# Fitting a minibinder to a ubiquinol-cytochrome C chaperone

A protein surface that mixes oily side chains with charges and exposed backbone poses an awkward problem: a binder has to cover the hydrophobic parts without stranding polar groups away from water. The ubiquinol-cytochrome C chaperone from Hyphomicrobiales presented such a surface to a 70-residue minibinder. All structures and outcomes here came from computation, and none was measured in an experiment.

Target sequence: MALPQPGALVKRVEVGVTPEHGFGKAGPARGRARDVRVIFGLFGRSRERRAPVDALFARLAEASRQPALYRSCGVPDTFEGRFESLTLHLFLLLRRLRDLPAPAADLSQELVDACFAYLELGFRNGGVSDIAVPKRMKKIGQSLYGRLKAYEAALDEPGPEALIEALRRNVGAGEGAEQLARYALDSAERLAGRDLAAILSEGQLFPTLTAGETRHDA

Starting binder: MTLKEYVRRQMEYPSRRWRLYISVLIAAYLQGDSDEADELAEQVLELMDEGDYDGIADLLEEHFEYIDED

A model of the two together, with the target as the first chain:
Amino acid sequence: MALPQPGALVKRVEVGVTPEHGFGKAGPARGRARDVRVIFGLFGRSRERRAPVDALFARLAEASRQPALYRSCGVPDTFEGRFESLTLHLFLLLRRLRDLPAPAADLSQELVDACFAYLELGFRNGGVSDIAVPKRMKKIGQSLYGRLKAYEAALDEPGPEALIEALRRNVGAGEGAEQLARYALDSAERLAGRDLAAILSEGQLFPTLTAGETRHDA
Amino acid sequence: MTLKEYVRRQMEYPSRRWRLYISVLIAAYLQGDSDEADELAEQVLELMDEGDYDGIADLLEEHFEYIDED
């Protein structure tokens, strides 16, 4: 039963914010997202929550490496394909967490932190110099944000066609994009039924694919 | 610590600057309004490139309430 951590940014709930700020560009407040908060947990506030986050990330990463995604859903068997698969799975989980009450936003931030720590370690272990790593990580962050927006927009459209196209473009899935979209939609539906406790405690977050199967039954 | 101190600590080390940017991007995504979120993220990037750390803190205070751990 975790409470929001001190030292985090919390979205201001402002009704009378003027549309004209000192920026000259104005950034009006939003009503729909008033429960969503910015959490800067990079200071490592509580180790009690780190183990559940690490376990959740491990399950996410394991799902992203399922061989059937690469063999049947068009994910390229390259480091870029593995990044795109991880990003897709992260998106699906973050999208669900956004609809859940506190402390789901804290968990979302911690998952992203774990993801980037994982990727940063991968660059360093692959021989990327300490000077080059920050630039690589900035690019990865921009790519992740672009993917989150693209997949969100695609899911807002009726039917699967926008998602298929986004996956074809972003993942390079080719003819596998339709099957990858089906997997992603099945994943979203599976996640939609789970509250925060179920997400943290249950072992399987995403459908399990077997070679040559995309049906509901393995 | 204060938000200005937090921002300055993140910006003091090049290895940490991308984490502040990503945190803002993810928070913007979690808010669900992509137009406002995009503008905020772009403003943060511009201030980071200029080294205007106090400007980043001022911008974030206008849009978010910072909860001090201590």
């Amino acid at each position: 039963m975790a409470l929001p951590q001190p030292g985090a940014l919390v979205k201001r709930v402002e009704v009378g914010v003027t549309p004209e700020h000192g920026f000259g560009k104005a950034g009006p407040a939003r009503g729909r997202a008033r429960d969503v908060r910015v959490i800067f947990g990079l200071f490592g506030r509580s180790r009690e929550r780190r183990a559940p986050v690490d376990a959740l990330f491990a399950r996410l990463a394991e799902a992203s490496r399922q061989p059937a995604l690469y063999r049947s859903c068009g994910v390229p068997d390259t480091f870029e394909g593995r990044f795109e698969s991880l990003t897709l799975h992260l998106f699906l989980l973050l999208r669900r967490l956004r609809d859940l009450p506190a402390p789901a936003a804290d968990l979302s931030q911690e998952l992203v932190d774990a993801c980037f720590a994982y990727l940063e370690l991968g660059f360093r272990n692959g021989g990327v110099s300490d000077i080059a790593v920050p630039k690589r990580m900035k690019k990865i962050g921009q790519s992740l944000y672009g993917r989150l927006k693209a997949y969100e927009a695609a899911l807002d459209e009726p039917g699967p066609e926008a998602l298929i196209e986004a996956l074809r473009r972003n993942v390079g899935a080719g003819e596998g994009a339709e099957q990858l979209a089906r997997y992603a939609l099945d994943s979203a539906e599976r996640l939609a039924g789970r509250d925060l406790a179920a997400i943290l405690s249950e072992g399987q977050l995403f459908p399990t694919l077997t070679a040559g199967e995309t049906r509901h039954d393995a | 610590m204060t938000l200005k101190e937090y921002v300055r600590r993140q910006m003091e080390y090049p290895s940490r600057r991308w984490r502040l940017y990503i945190s803002v991007l993810i928070a913007a995504y979690l808010q669900g309004d992509s137009d406002e979120a995009d503008e905020l993220a772009e403003q943060v990037l511009e201030l980071m490139d200029e080294g205007d750390y106090d400007g980043i803190a001022d911008l974030l205070e206008e849009h978010f309430e910072y909860i001090d751990e201590d």

At the start, the binder's second helix lay against the target's helices, while a short binder strand paired with the target's N-terminal region. Each candidate was built from, and compared with, the best design up to that point, called the working design.

## The fourth helix and the interface aromatics

The first candidate carried Leu59Met in the binder's fourth helix, where leucine had no lasting contact with the target. Upon this replacement, the complex was predicted to form about as readily. Methionine found no steady partner either, which probably explained the indifference, and leucine stayed.

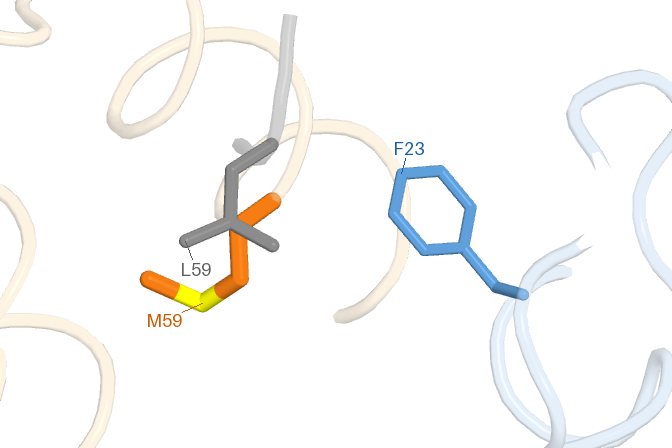
Leu59Met is shown with target Phe23, with the old side chain in gray, the new one in orange and the target in blue. The close-ups each come from a single predicted structure, whose polar contacts are dashed; the text follows the consensus of the predictions, so the two can differ.

The next candidate combined Tyr29Thr in the second helix with Ile67Met in the strand. Tyr29 had touched target Phe91 and Leu148 and hydrogen-bonded to Glu152, while Ile67 had rested on target Val10 and paired its backbone with Ala8. Our calculations indicated that the pair disfavored complex formation, and it was dropped. The binder could not be placed reliably. Threonine's shorter reach was a plausible cause, but neither replacement was tested alone.

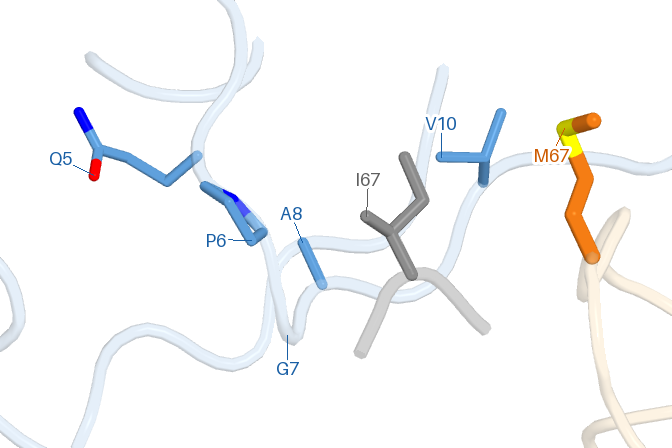
Ile67Met is overlaid on the earlier pose, beside target Pro6, Gly7, Ala8 and Val10.

Leu20Phe and Phe64Tyr also came together. Leu20, in the second helix, had touched target Phe40, and Phe64, in the loop before the strand, had nestled against target Leu9, Val10, Lys11 and Val38. The prediction for this pair was affinity-enhancing, and both entered the working design. Tyr64 kept the same neighbors, while Phe20 only grazed target Phe43. Elsewhere, binder Tyr29 gained contact with target Arg98, and binder Trp18 and Tyr21 lost some packing. These contacts did not explain the gain or reveal which replacement supplied it.

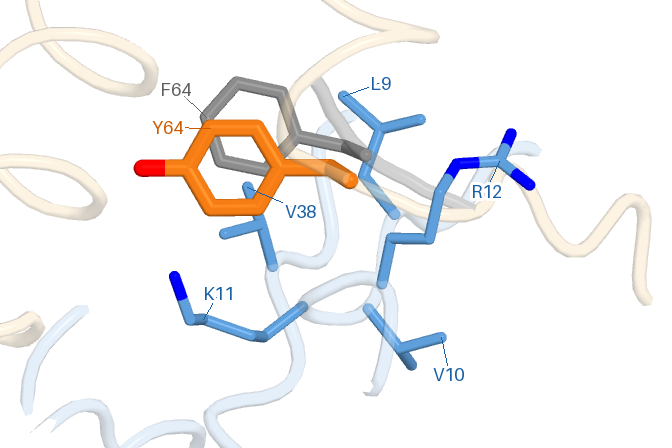
Phe64Tyr is shown among target Leu9, Val10, Lys11, Arg12 and Val38.

Phe20His and Tyr64Gly then altered the same two rings, one brushing target Phe43 and the other lying against Leu9 through Lys11 and Val38. Upon these replacements, the modelled complex formed far less readily, so both rings stayed. No dependable binding arrangement emerged. Glycine may have removed packing and loosened the loop, although the more polar histidine could have contributed.

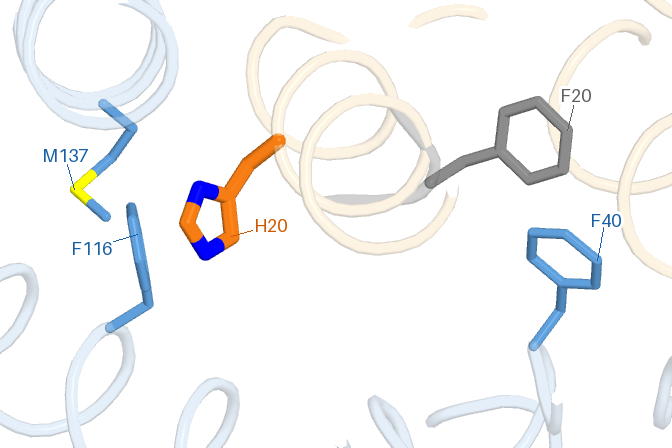
Phe20His is superimposed on the earlier pose, with target Phe40, Phe116 and Met137.

Tyr29Arg exchanged a residue that by then touched target Phe91, Leu94 and Leu148 and made hydrogen bonds with Arg98 and Glu152. Our calculations indicated that it strongly disfavored complex formation, and tyrosine was retained. The binder's position became uncertain. A flexible, charged chain was probably a poor substitute for a ring among hydrophobic neighbors.

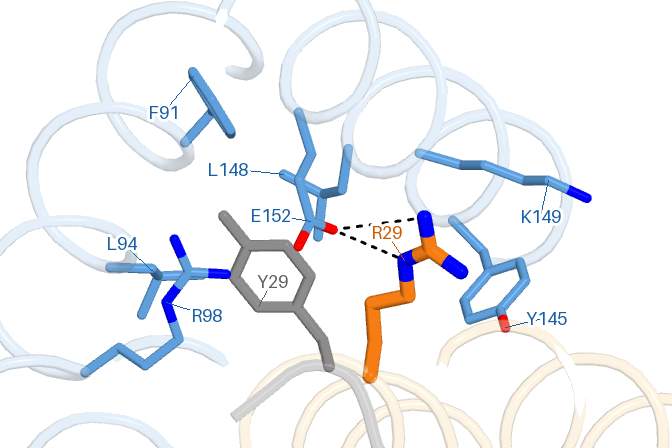
Tyr29Arg is shown with target Phe91, Leu94, Arg98, Leu148 and Glu152.

In the binder's strand, Tyr66Phe removed the hydroxyl from a ring resting on target Gly7 and Leu9. It was predicted to be roughly affinity-neutral and was not carried forward. Phenylalanine kept both contacts, suggesting that the hydroxyl added little in this pose.

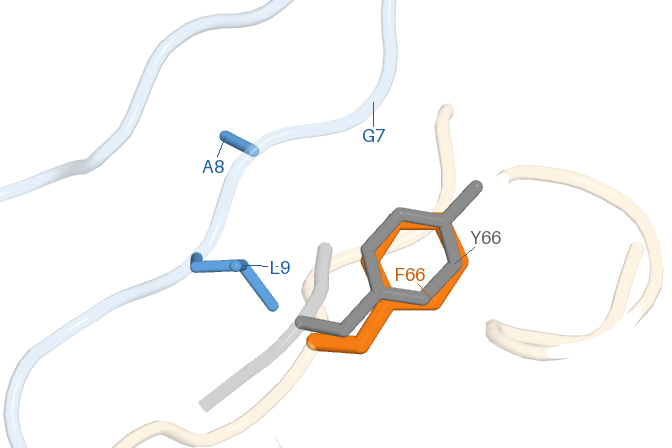
Tyr66Phe appears beside target Gly7, Ala8 and Leu9.

## Along the second helix and into the third

Ile22Asn put a small amide in the second helix, where isoleucine had touched target Phe116 and Gly141. Upon this replacement, the complex was predicted to form far more readily, and Asn22 joined the working design. It kept both neighbors and added a hydrogen bond to the backbone of target Met137. The binder also shifted, bringing its Ile26 against target Phe116, Leu144 and Tyr145. Burying an amide is costly unless it finds a partner, so the new bond and the added packing likely worked together.

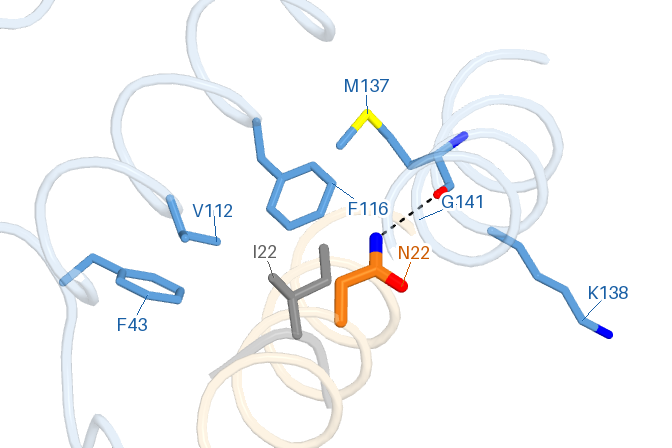
Ile22Asn is shown with target Phe116, Met137, Lys138 and Gly141.

Tyr29Arg was tried in this shifted setting, where tyrosine lay against target Tyr145, Leu148 and Lys149. Our calculations indicated that it strongly disfavored complex formation, so tyrosine stayed. Arginine made a salt bridge with target Glu152, but lost Leu148 and brought its positive charge close to Lys149. The bridge apparently could not repay the repulsion and lost packing.

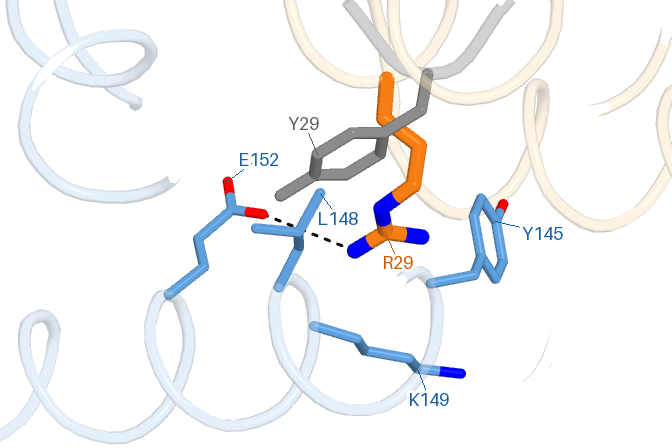
Tyr29Arg is shown among target Tyr145, Leu148, Lys149 and Glu152.

Another candidate paired Ala27Met in the second helix with Ser34Arg in the third. Ala27 had touched target Ile39, while Ser34 had touched target Lys149 and hydrogen-bonded through its backbone to Tyr145. The pair was computed to be affinity-reducing and was set aside. Met27 reached target Ser108 and Gln109, and Arg34 traded serine's contacts for a salt bridge with Glu152. This candidate alone could not separate their effects.

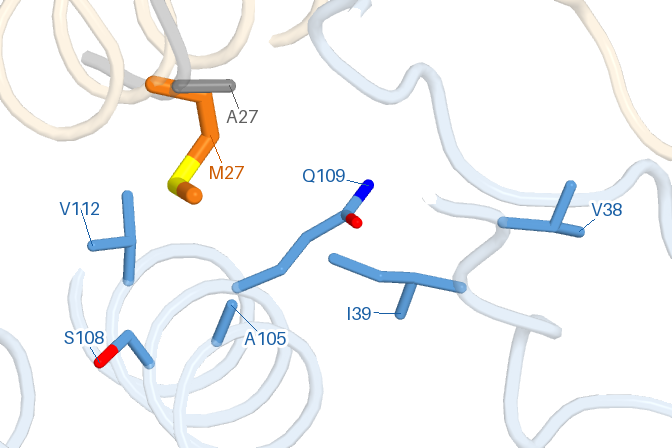
Ala27Met appears with target Val38, Ile39, Ser108 and Gln109.

Ser34Arg was then made by itself, again replacing the serine beside target Tyr145 and Lys149. Upon this replacement, the modelled complex formed far less readily, and serine was kept. Arginine bridged to target Glu152 but also pressed against the like-charged Arg98, and binder Ile26 lost its hold on target Phe116, Leu144 and Tyr145. The added bulk and charge seemed to disturb packing well beyond their own position.

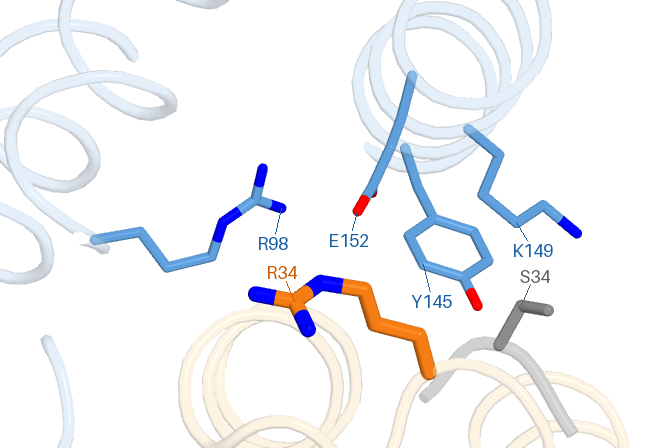
Ser34Arg is shown with target Arg98, Tyr145, Lys149 and Glu152.

Ile26Thr and Leu30Ala changed successive turns of the second helix. Ile26 had sat among target Val112, Phe116, Leu144, Tyr145 and Leu148, and Leu30 against target Leu94. Our calculations indicated that the pair heavily disfavored complex formation, and neither was kept. No trustworthy pose was found. Both replacements removed hydrophobic surface, a likely cause, although their individual shares remained unknown.

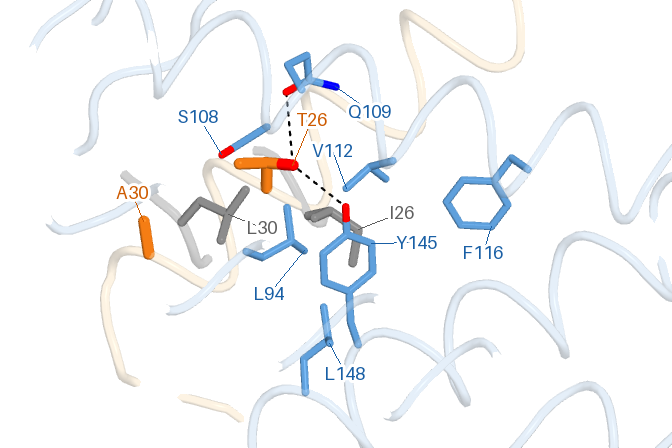
Ile26Thr and Leu30Ala are shown with target Leu94, Val112, Phe116, Tyr145 and Leu148.

Ala27Met was next made by itself, replacing the methyl group that touched target Ile39. It was predicted to be strongly affinity-enhancing and became part of the working design. Methionine again reached target Ser108 and Gln109, and the pose shifted. Binder Glu65 gained backbone hydrogen bonds with target Arg37 and Ile39, while binder His63 lost its backbone pairing with target Arg12. The longer side chain may have filled spare room and encouraged this new strand pairing. In hindsight, Ser34Arg had apparently masked its benefit.

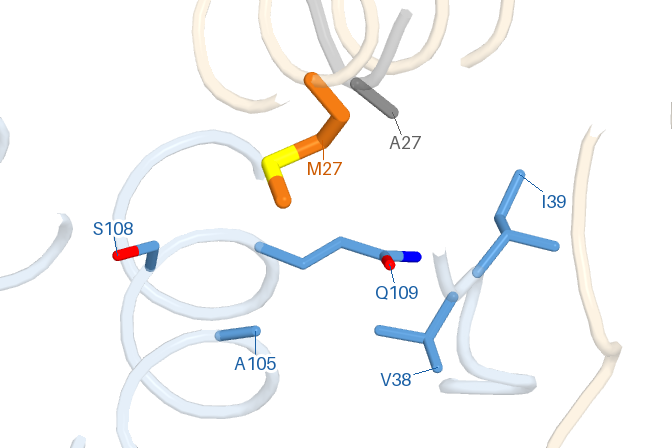
Ala27Met is shown among target Val38, Ile39, Ala105, Ser108 and Gln109.

## The target's helical face from Pro134 to Tyr145

Asn22Gln lengthened by one methylene the binder side chain that touched target Phe116 and Gly141 and bonded to the Met137 backbone. Upon this replacement, the complex was predicted to form far less readily, so asparagine remained. Glutamine kept the packing but lost the hydrogen bond, and the binder moved, breaking contacts between its third helix and target Tyr145. Since isoleucine had also lacked that bond, the position appeared to reward an amide at a precise distance.

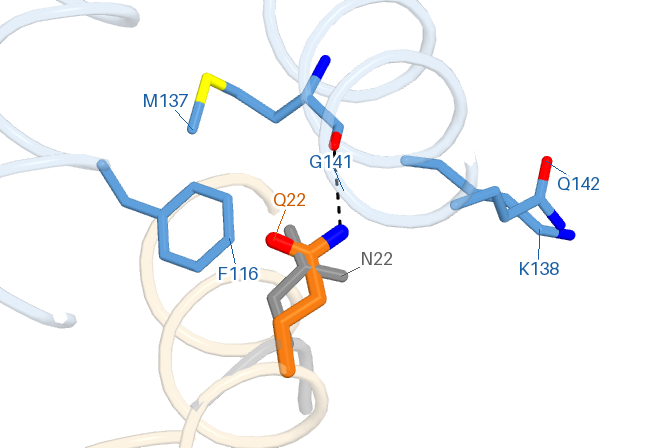
Asn22Gln appears with target Phe116, Met137, Lys138, Gly141 and Gln142.

Ala37Gln replaced a third-helix alanine that lay against target Tyr145. Our calculations indicated that it strongly disfavored complex formation, and alanine stayed. Glutamine only skimmed the ring, and the binder shifted. Its Tyr29 and Leu30 gained contacts, but its Met1 and Arg9 left target Phe43, and its Ser15 lost a hydrogen bond to target Glu120. Alanine's small size had probably allowed a closer fit.

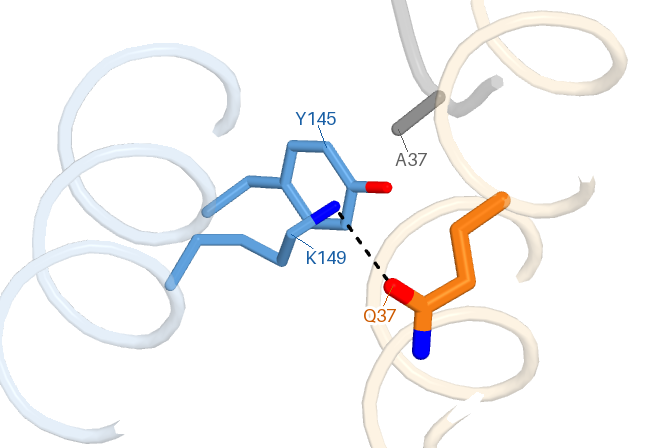
Ala37Gln is shown beside target Tyr145 and Lys149.

Trp18Arg changed a residue early in the second helix that had covered target Pro134, Met137 and Lys138. The prediction was strongly affinity-reducing, and tryptophan was retained. The bound arrangement was too uncertain to interpret, but arginine presumably could not match the broad indole surface, and its charge may have been unwelcome near target Lys138.

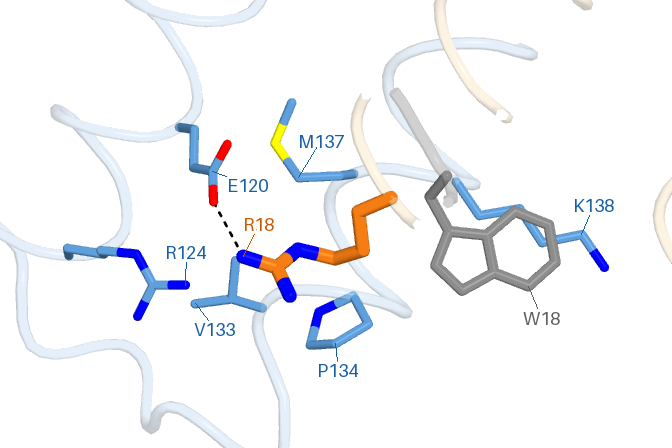
Trp18Arg is shown with target Glu120, Arg124, Pro134, Met137 and Lys138.

## The whole interface

The best design carried Leu20Phe, Ile22Asn, Ala27Met and Phe64Tyr. It ranked far above the start, and its interface was predicted with confidence.

Final binder: MTLKEYVRRQMEYPSRRWRFYNSVLIMAYLQGDSDEADELAEQVLELMDEGDYDGIADLLEEHYEYIDED

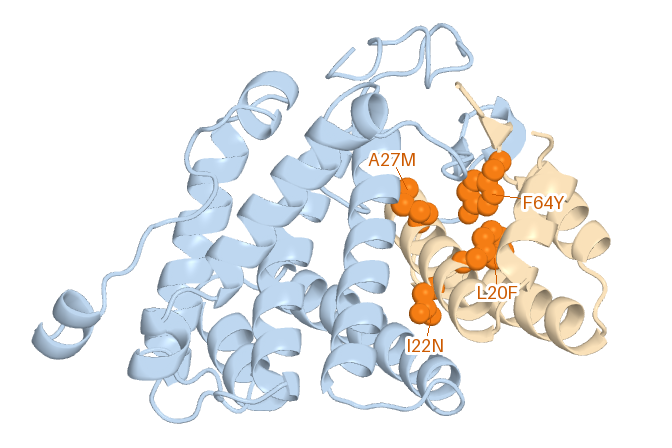
The final complex is shown with the target in pale blue, the binder in pale orange and the side chains that differ from the start as orange spheres.

The predictions favored a binder anchored by its second helix, with aromatic rings at positions 18 and 29 and hydrophobic bulk at 26 and 30, the last two tested only together. Position 22 did best with asparagine, which reached the backbone of target Met137, and position 27 with methionine, which lay against target Ser108 and Gln109. Small residues at binder positions 34 and 37 suited the close approach to target Tyr145.

Beside these helices, the favored design laid Tyr64 against target Arg37 through Ile39 and paired the backbones of its Glu65 and Ile67 with target Arg37, Ile39 and Gly41. Support for the rings at binder positions 20 and 64 came only from joint replacements.

The predictions argued against arginine at binder positions 18, 29 and 34, and against glutamine at 22 and 37. They favored preserving close packing and a well-placed hydrogen bond over gaining a salt bridge to target Glu152 at the price of crowding a positive neighbor.